The target is a DUF5318 domain-containing protein from Streptosporangiaceae.

Target sequence: MWSQRRVVDYGLAKRAAVRSLHSGRASRGDVCDAQPYLLRAARHFGEPTERLCPVCERENVTNVTYVYGECLGRHAGQAKVTSELITMAHDYDEFRVYVVEVCQGCSWNHLTVSYVLGNGPPDLVGQA

Starting binder sequence: QKEVEKEISVTIKKKNGIYFIDIELKEKDAKKYWHVYLEKIEKVVKEADLSADDKSSLESKAVLKLMFN

Predicted complex (target, then binder):
């Protein structure tokens, strides 16, 4: 199991967004605004979940994972599947991962979690 | 850093009771200045007179907007 660092949980923010919709402060268009690129990524690289879309309540959301980091070169801003993340965690010193949930039916989208991956500390290698 | 600040504009707007972040990029490639844009977003959101939940939701929307610029 690879180790996640500096984990940010967006659960409270997601609940607040849904609450704004139910209170009438937001419309469907304000929260169901997934960009076309994200919807395509969800279709081709998405990992299904068991969590029902909080807006349409007709289908489960799909997770799409994106990576960013100074040293990532062409990988920066690309959607990655789990096997690619594992490989990248061994190859790169440090990068940030963003997991986005998407409803392909109604275009709801929201961040779920972000965290840092990468090589372990040099001290571990140097203590041999 | 003053020159990078002139190349981006980050403001909080309210439309129909909904807060959103309006980002205007003068540089096409947001990935090139990702860290700078994140810091700018965090600063603008932190200074807003909003609840913690509304701040987190607004920040999440801003990051997503930046990802797909």
């Amino acid at each position: 199991m690879w180790s996640q660092r500096r984990v940010v949980d967006y659960g409270l923010a997601k609940r607040a967004a849904v609450r704004s919709l139910h209170s009438g402060r937001a419309s469907r268009g304000d929260v169901c605004d997934a960009q076309p690129y994200l919807l395509r990524a969800a279709r081709h690289f998405g990992e299904p979940t068991e969590r029902l879309c909080p807006v349409c309540e007709r289908e489960n959301v799909t997770n799409v994972t994106y990576v960013y980091g100074e040293c990532l070169g062409r990988h920066a801003g690309q959607a990655k599947v789990t096997s690619e993340l594992i490989t990248m965690a061994h190859d790169y010193d440090e990068f940030r991962v963003y997991v986005v949930e998407v409803c392909q039916g109604c275009s709801w989208n929201h961040l779920t979690v972000s965290y840092v991956l990468g090589n372990g500390p040099p001290d571990l290698v140097g203590q041999a | 850093q003053k020159e990078v600040e002139k190349e981006i504009s980050v403001t909080i707007k309210k439309k129909n009771g909904i807060y959103f972040i309006d980002i205007e990029l003068k540089e096409k490639d947001a990935k090139k200045y990702w860290h700078v844009y994140l810091e700018k977003i965090e600063k603008v959101v932190k200074e807003a007179d909003l609840s913690a939940d509304d701040k987190s939701s607004l920040e999440s929307k801003a990051v997503l907007k930046l990802m797909f610029n």

Every complex described here is a computed model, and every binding outcome is a prediction rather than a measurement.

## Variant 1: Ile18Tyr, Lys61Arg

With Ile18Tyr in the binder's second strand and Lys61Arg in its third helix, predicted affinity rises sharply over the start. Tyr18 keeps isoleucine's contacts with target Arg25 and Ala26 and also reaches Ser20 and Asp30. Arg61, like lysine, forms a salt bridge with target Asp33 and a hydrogen bond to the Asp30 backbone.

Binder Lys15 gains a salt bridge to target Asp30, and the binder's Gly17 backbone bonds to target Arg25. The broader aromatic surface may help, but the two effects cannot be separated. This becomes the running best.

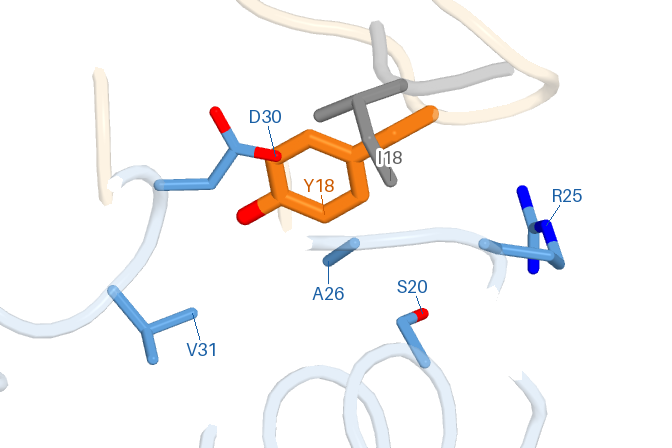
Ile18Tyr beside target Ser20, Arg25, Ala26 and Asp30, with the old side chain gray, the new one orange and target residues blue. Each close-up shows one of several predicted models, with close polar atoms joined by dashes; the text counts only contacts that most of the models share.

## Variant 2: Lys31Ser, Met67Leu

Combining Lys31Ser in a binder loop with Met67Leu in helix 3 gives a poorer predicted binder than the running best. Ser31 retains target Tyr68 but loses Ala76 and Gly77. Leu67 stays against target Tyr68 and Tyr98 but misses Tyr66, perhaps because it lacks methionine's reach. Elsewhere, polar links to target Arg25 and Asp30 are lost. The pair is set aside.

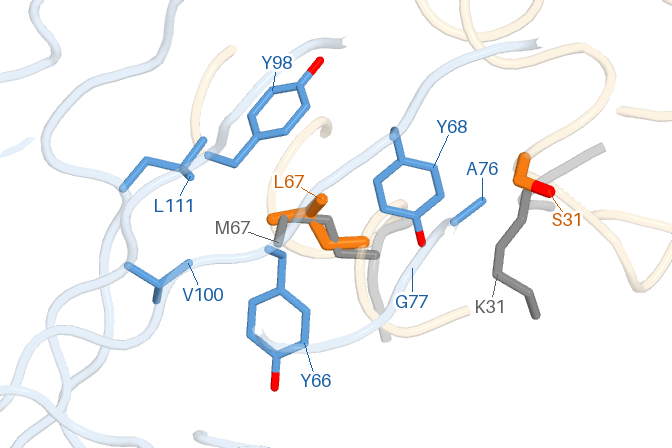
Met67Leu and Lys31Ser with target Tyr66, Tyr68, Ala76, Gly77 and Tyr98.

## Variant 3: Asn16Asp, Trp34Leu, Ser56Phe

Predicted affinity falls steeply with Asn16Asp, Trp34Leu and Ser56Phe, and the binder cannot be placed reliably. In the running best, Trp34 of helix 2 lies against target Tyr68 and Tyr98 and hydrogen-bonds to the latter, while the other two positions only graze the target. Leucine has neither the ring nor its hydrogen-bond donor, a plausible cause that is not isolated here.

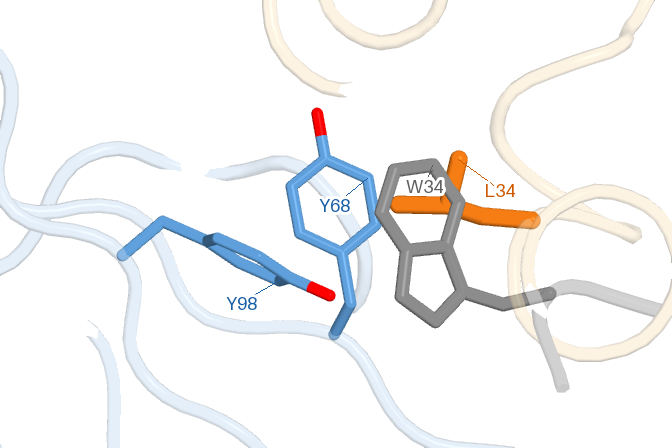
Trp34Leu beside target Tyr68 and Tyr98.

## Variant 4: Leu64Arg

Leu64Arg, in helix 3, is predicted to diminish binding greatly. Leucine nestles against target Val100, His110 and Leu111, whereas arginine forms a salt bridge with target Asp33 and a hydrogen bond with Asn109. Binder Arg61 also loses its bond to the target backbone. The new polar links apparently cannot make up for the lost hydrophobic packing.

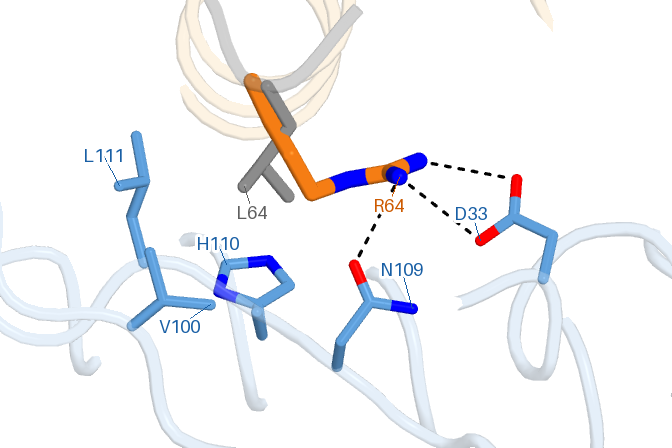
Leu64Arg among target Asp33, Val100, Asn109, His110 and Leu111.

## Variant 5: Leu38Pro, Asp53Gly, Asp54Tyr

The binder carrying Leu38Pro, Asp53Gly and Asp54Tyr scores far below the running best and has no dependable modelled position. The replacements remove the charges that paired binder Asp53 with target Arg19 and binder Asp54 with target Arg25. Binder Leu38 hardly meets the target, but proline there could disrupt helix 2, just as glycine could loosen helix 3.

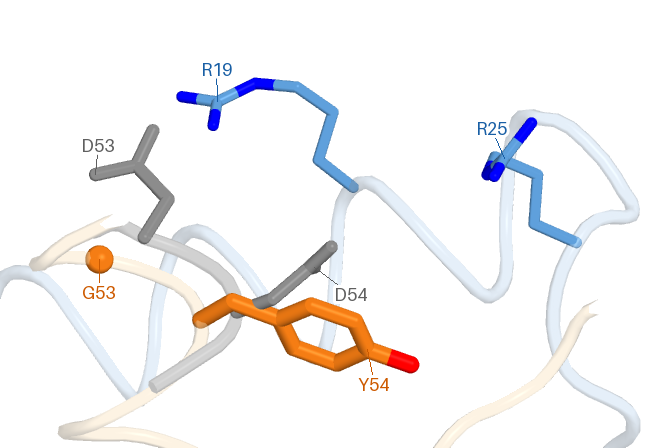
Asp53Gly and Asp54Tyr with target Arg19 and Arg25.

## Variant 6: Lys31Ser

With Lys31Ser alone, predicted affinity increases. The shorter loop residue keeps target Tyr68 and Ala76 but gives up Gly77, and binder Met67 loses a backbone hydrogen bond to target Tyr68. These contacts do not explain the gain. The result does suggest that Met67Leu is the liability in variant 2. Ser31 joins the running best.

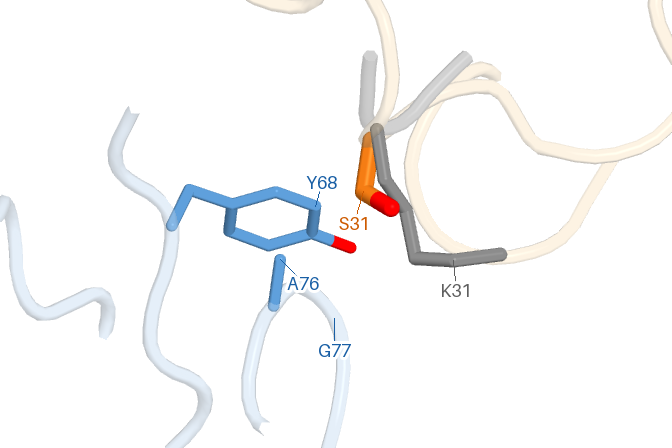
Lys31Ser near target Tyr68, Ala76 and Gly77.

## Variant 7: Tyr19Phe, Asp54Ser, Ser60Ala

Together, Tyr19Phe in strand 2 and Asp54Ser and Ser60Ala in helix 3 are predicted to boost binding. Binder positions 19 and 54 let go of target Arg25, as does the Gly17 backbone, so the Asp54 salt bridge appears dispensable. Ala60 rests on target Tyr10 as serine did, and binder Arg61 gains a hydrogen bond to the target's Asn109 backbone. A methyl group may suit the Tyr10 ring better than a hydroxyl does, though no single replacement can take the credit. All three carry forward.

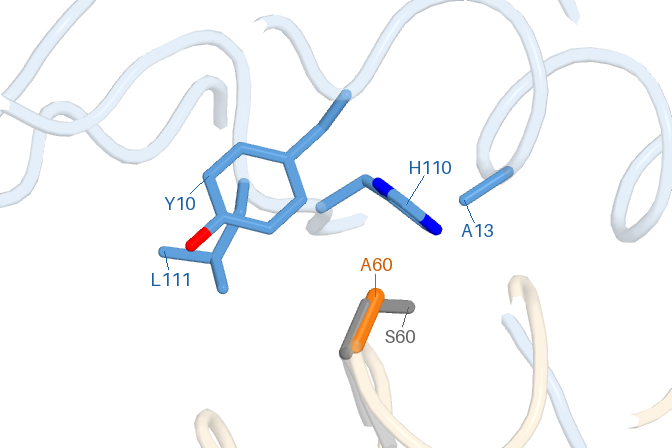
Ser60Ala with target Tyr10, Ala13, His110 and Leu111.

## Variant 8: Lys55Leu, Arg61Ser

Lys55Leu and Arg61Ser, both in helix 3, make a much poorer predicted binder whose placement is uncertain. Lys55 has no lasting target contact in the running best, whereas Arg61 engages target Asp33 and the backbones of Asp30 and Asn109. Serine is uncharged and too short to span that network, making it the likelier cause.

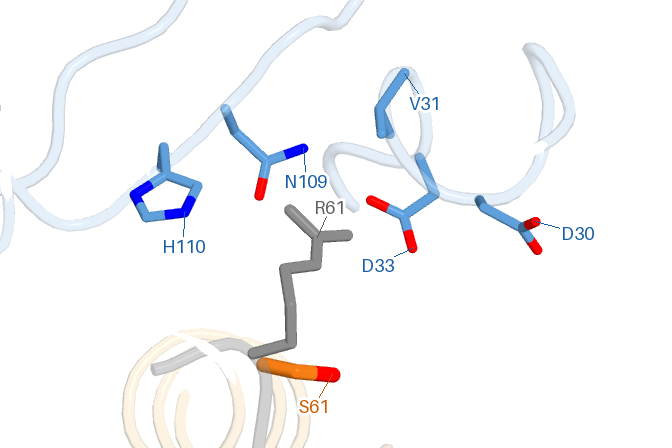
Arg61Ser near target Asp30, Asp33 and Asn109.

## Variant 9: Lys32Tyr, Met67Trp, Phe68Ile

Predicted affinity decreases greatly with Lys32Tyr, Met67Trp and Phe68Ile, and no trustworthy complex emerges. In the running best, Met67 fits among target Tyr66, Tyr68, Tyr98 and Val100, and binder Phe68 covers target Gln35, Leu38 and Tyr66. The binder's loop residue Lys32 only brushes target Glu70. Tryptophan may be too bulky, and isoleucine may be a poor substitute for a flat ring.

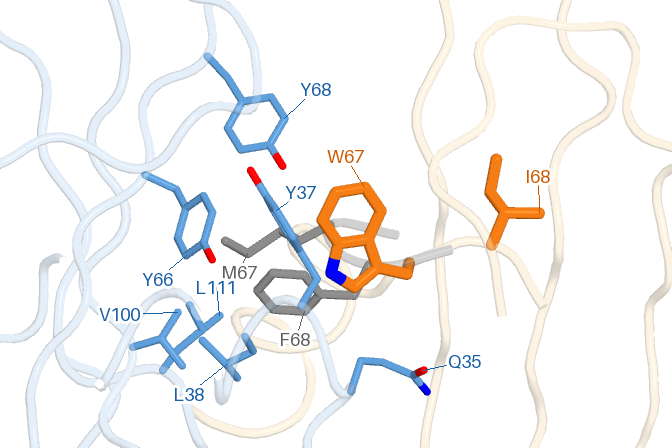
Met67Trp and Phe68Ile, overlaid on the running best's pose, with target Gln35, Leu38, Tyr66, Tyr68 and Val100.

## Variant 10: Lys15Glu, Asn16Gly, Arg61Lys

This variant, with Lys15Glu, Asn16Gly and Arg61Lys, scores far below the running best, and the binder shifts on the target. Position 15 in strand 1 loses its salt bridge to target Asp30, which glutamate may repel, and Gly16 loses only faint contacts. Lys61 still pairs with target Asp33 but makes neither of arginine's bonds to the target backbone. Both the charge reversal and the loss of arginine's forked donor group could contribute.

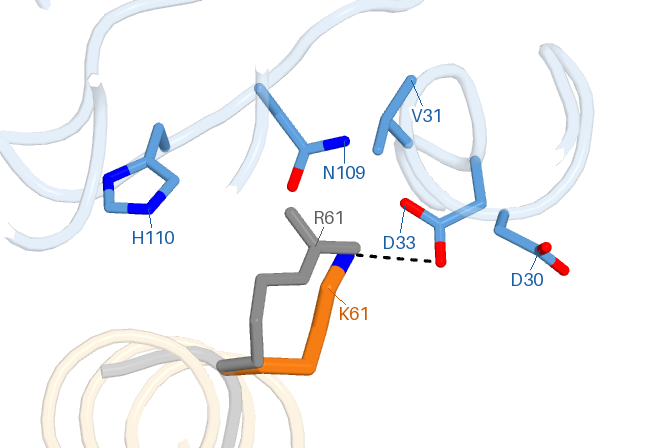
Arg61Lys beside target Asp30, Asp33 and Asn109.

## Variant 11: Met67Ile

With Met67Ile, predicted affinity falls sharply, and the model leaves the binding position unresolved. Methionine's flexible chain threads among target Tyr66, Tyr68, Tyr98 and Val100. Isoleucine is also hydrophobic but is shorter and branches next to the backbone, so shape and reach seem to matter here.

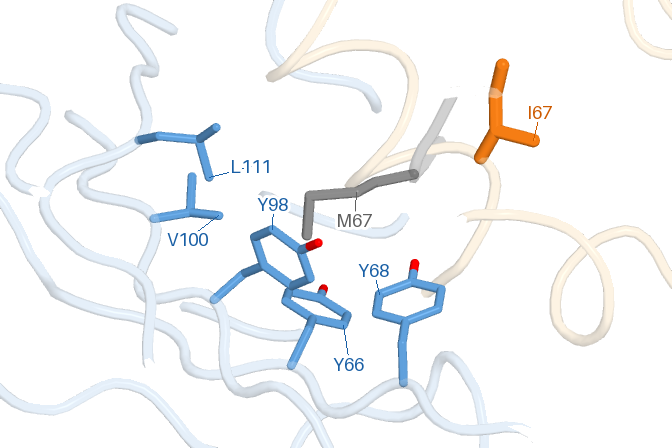
Met67Ile, superimposed on the running best's pose, among target Tyr66, Tyr68, Tyr98 and Val100.

## Variant 12: Leu64Phe

Leu64Phe yields a far poorer predicted binder, without a reliable bound arrangement. The space that leucine fills against target Val100, Asn109, His110 and Leu111 may be too tight for a rigid ring. Taken with Leu64Arg, this suggests a need for a nonpolar side chain of moderate size.

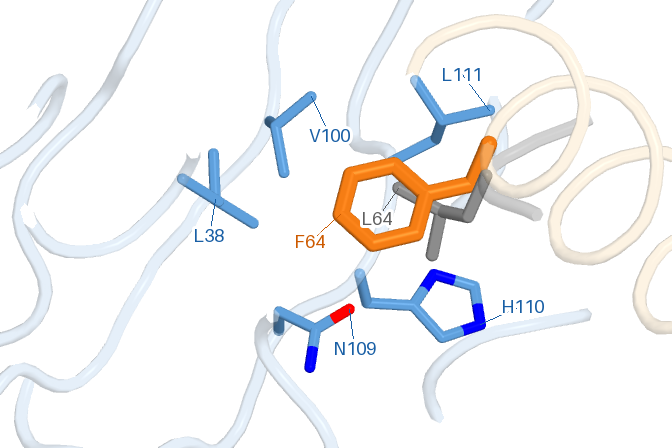
Leu64Phe with target Leu38, Val100, Asn109, His110 and Leu111.

## Variant 13: Asp53Ala, Arg61Gly, Met67Glu

Asp53Ala, Arg61Gly and Met67Glu are predicted to diminish binding severely, leaving the binder's position in doubt. Helix 3 loses the side chains that pair with target Arg19 and Asp33, and a charge replaces the methionine that sat among the target's tyrosines. Any of these could be responsible.

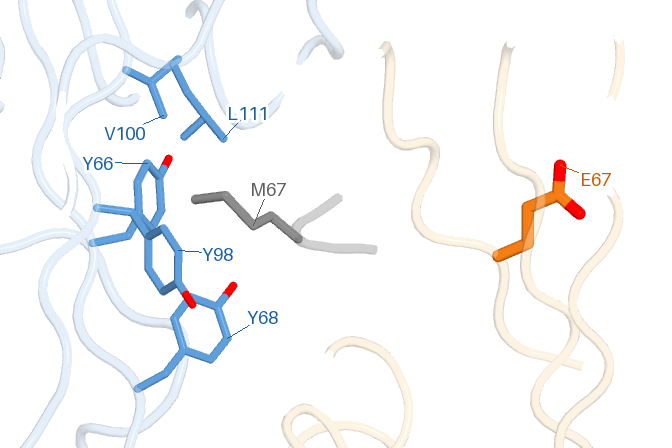
Met67Glu, laid onto the running best's pose, with target Tyr66, Tyr68, Tyr98 and Val100.

## Variant 14: Lys32Tyr, Phe68Leu

Under Lys32Tyr and Phe68Leu, predicted affinity decreases steeply, and the complex is poorly defined. Leucine may not cover target Gln35, Leu38 and Tyr66 as phenylalanine does. However, both variants that alter binder Phe68 also carry Lys32Tyr, so the ring's importance remains an inference.

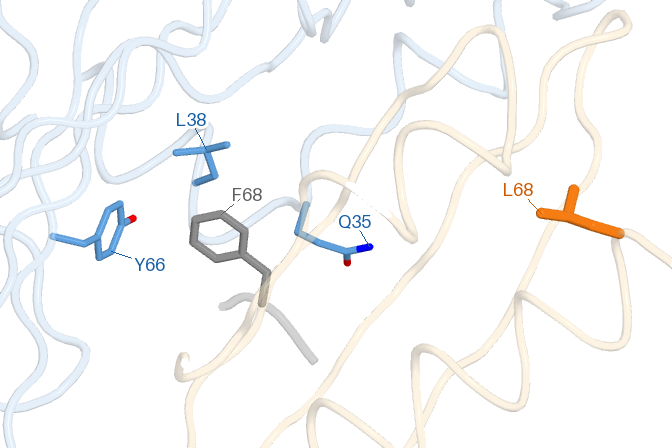
Phe68Leu, overlaid on the running best's pose, beside target Gln35, Leu38 and Tyr66.

## Variant 15: Leu38Ala, Ala60Ser

With Leu38Ala and Ala60Ser, the binder scores far below the running best. Ser60 keeps target Tyr10 and adds hydrogen bonds to target His110 and the Leu111 backbone, while binder position 38 still only skims target Tyr98. The contacts do not account for the fall. Burying a hydroxyl may be costly, or trimming the leucine may weaken the binder's own core.

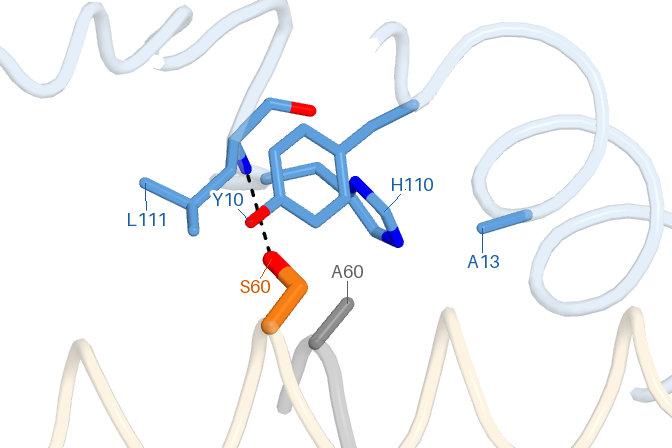
Ala60Ser among target Tyr10, Ala13, His110 and Leu111.

## Variant 16: Asp53Gly, Ala60Leu

Asp53Gly with Ala60Leu gives a much poorer predicted binder that cannot be positioned with confidence. Glycine removes the partner of target Arg19, and leucine may crowd the spot where alanine meets target Tyr10. Their separate costs are unknown.

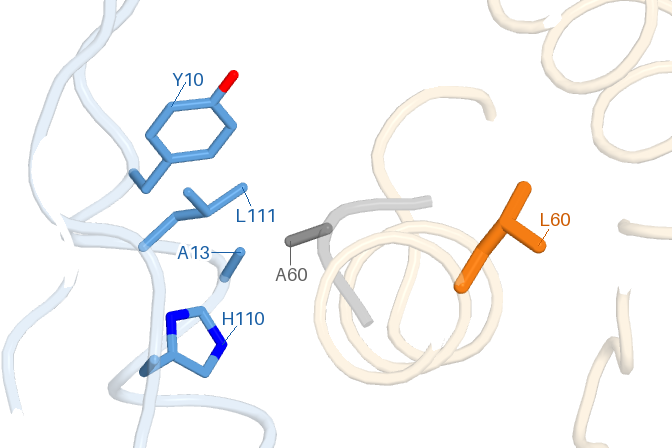
Ala60Leu, superimposed on the running best's pose, with target Tyr10, Ala13, His110 and Leu111.

## Variant 17: Tyr18Arg

Predicted affinity falls with Tyr18Arg. Arginine forms a salt bridge with target Asp30 and bonds to the Arg25 backbone, but loses tyrosine's contact with target Ser20. Binder Lys15 no longer pairs with target Asp30, and binder Arg61 loses its bond to target Asn109. The new salt bridge seems merely to displace an existing one, and Tyr18 stays.

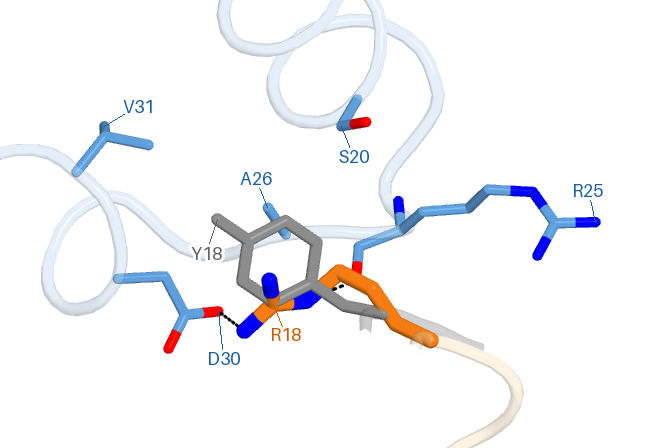
Tyr18Arg beside target Ser20, Arg25, Ala26 and Asp30.

## The overall best and what the predictions favor

Variant 7 is the best overall, with predicted affinity far above the start and a confidently modelled interface. It carries Ile18Tyr, Tyr19Phe, Lys31Ser, Asp54Ser, Ser60Ala and Lys61Arg.

Final binder sequence: QKEVEKEISVTIKKKNGYFFIDIELKEKDASKYWHVYLEKIEKVVKEADLSADSKSSLEARAVLKLMFN

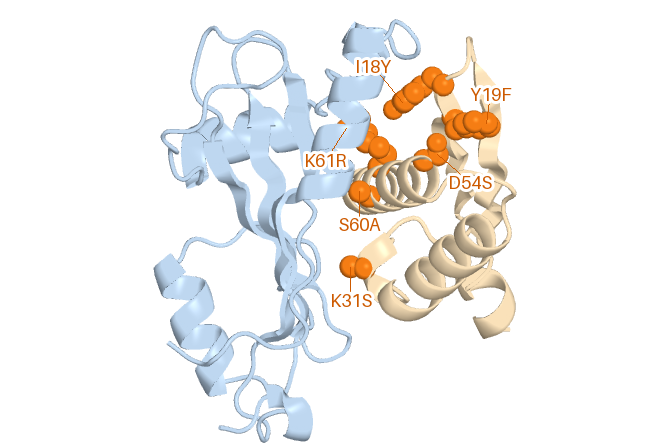
The whole final complex, with the target pale blue, the binder pale orange and side chains that differ from the start as orange spheres.

The predictions favor a closely fitted nonpolar face on binder helix 3. The clearest preferences are leucine at 64, against target Val100 and Leu111, and flexible methionine at 67, among the target's tyrosines. Combined replacements also suggest keeping a small alanine at binder position 60 and aromatic rings at 34 and 68.

Around that face, tyrosine is favored over arginine at binder position 18, and serine over lysine at 31. Binder Arg61, Lys15 and Asp53 supply complementary charges for target Asp33, Asp30 and Arg19 respectively, with Arg61 also gripping the target backbone, although none is tested alone.

The predictions argue against charge or extra bulk at binder positions 64 and 67, branching at 67, and probably helix-breaking residues within the helices. Added hydrogen bonds or salt bridges do not by themselves raise predicted affinity, particularly when they replace good packing.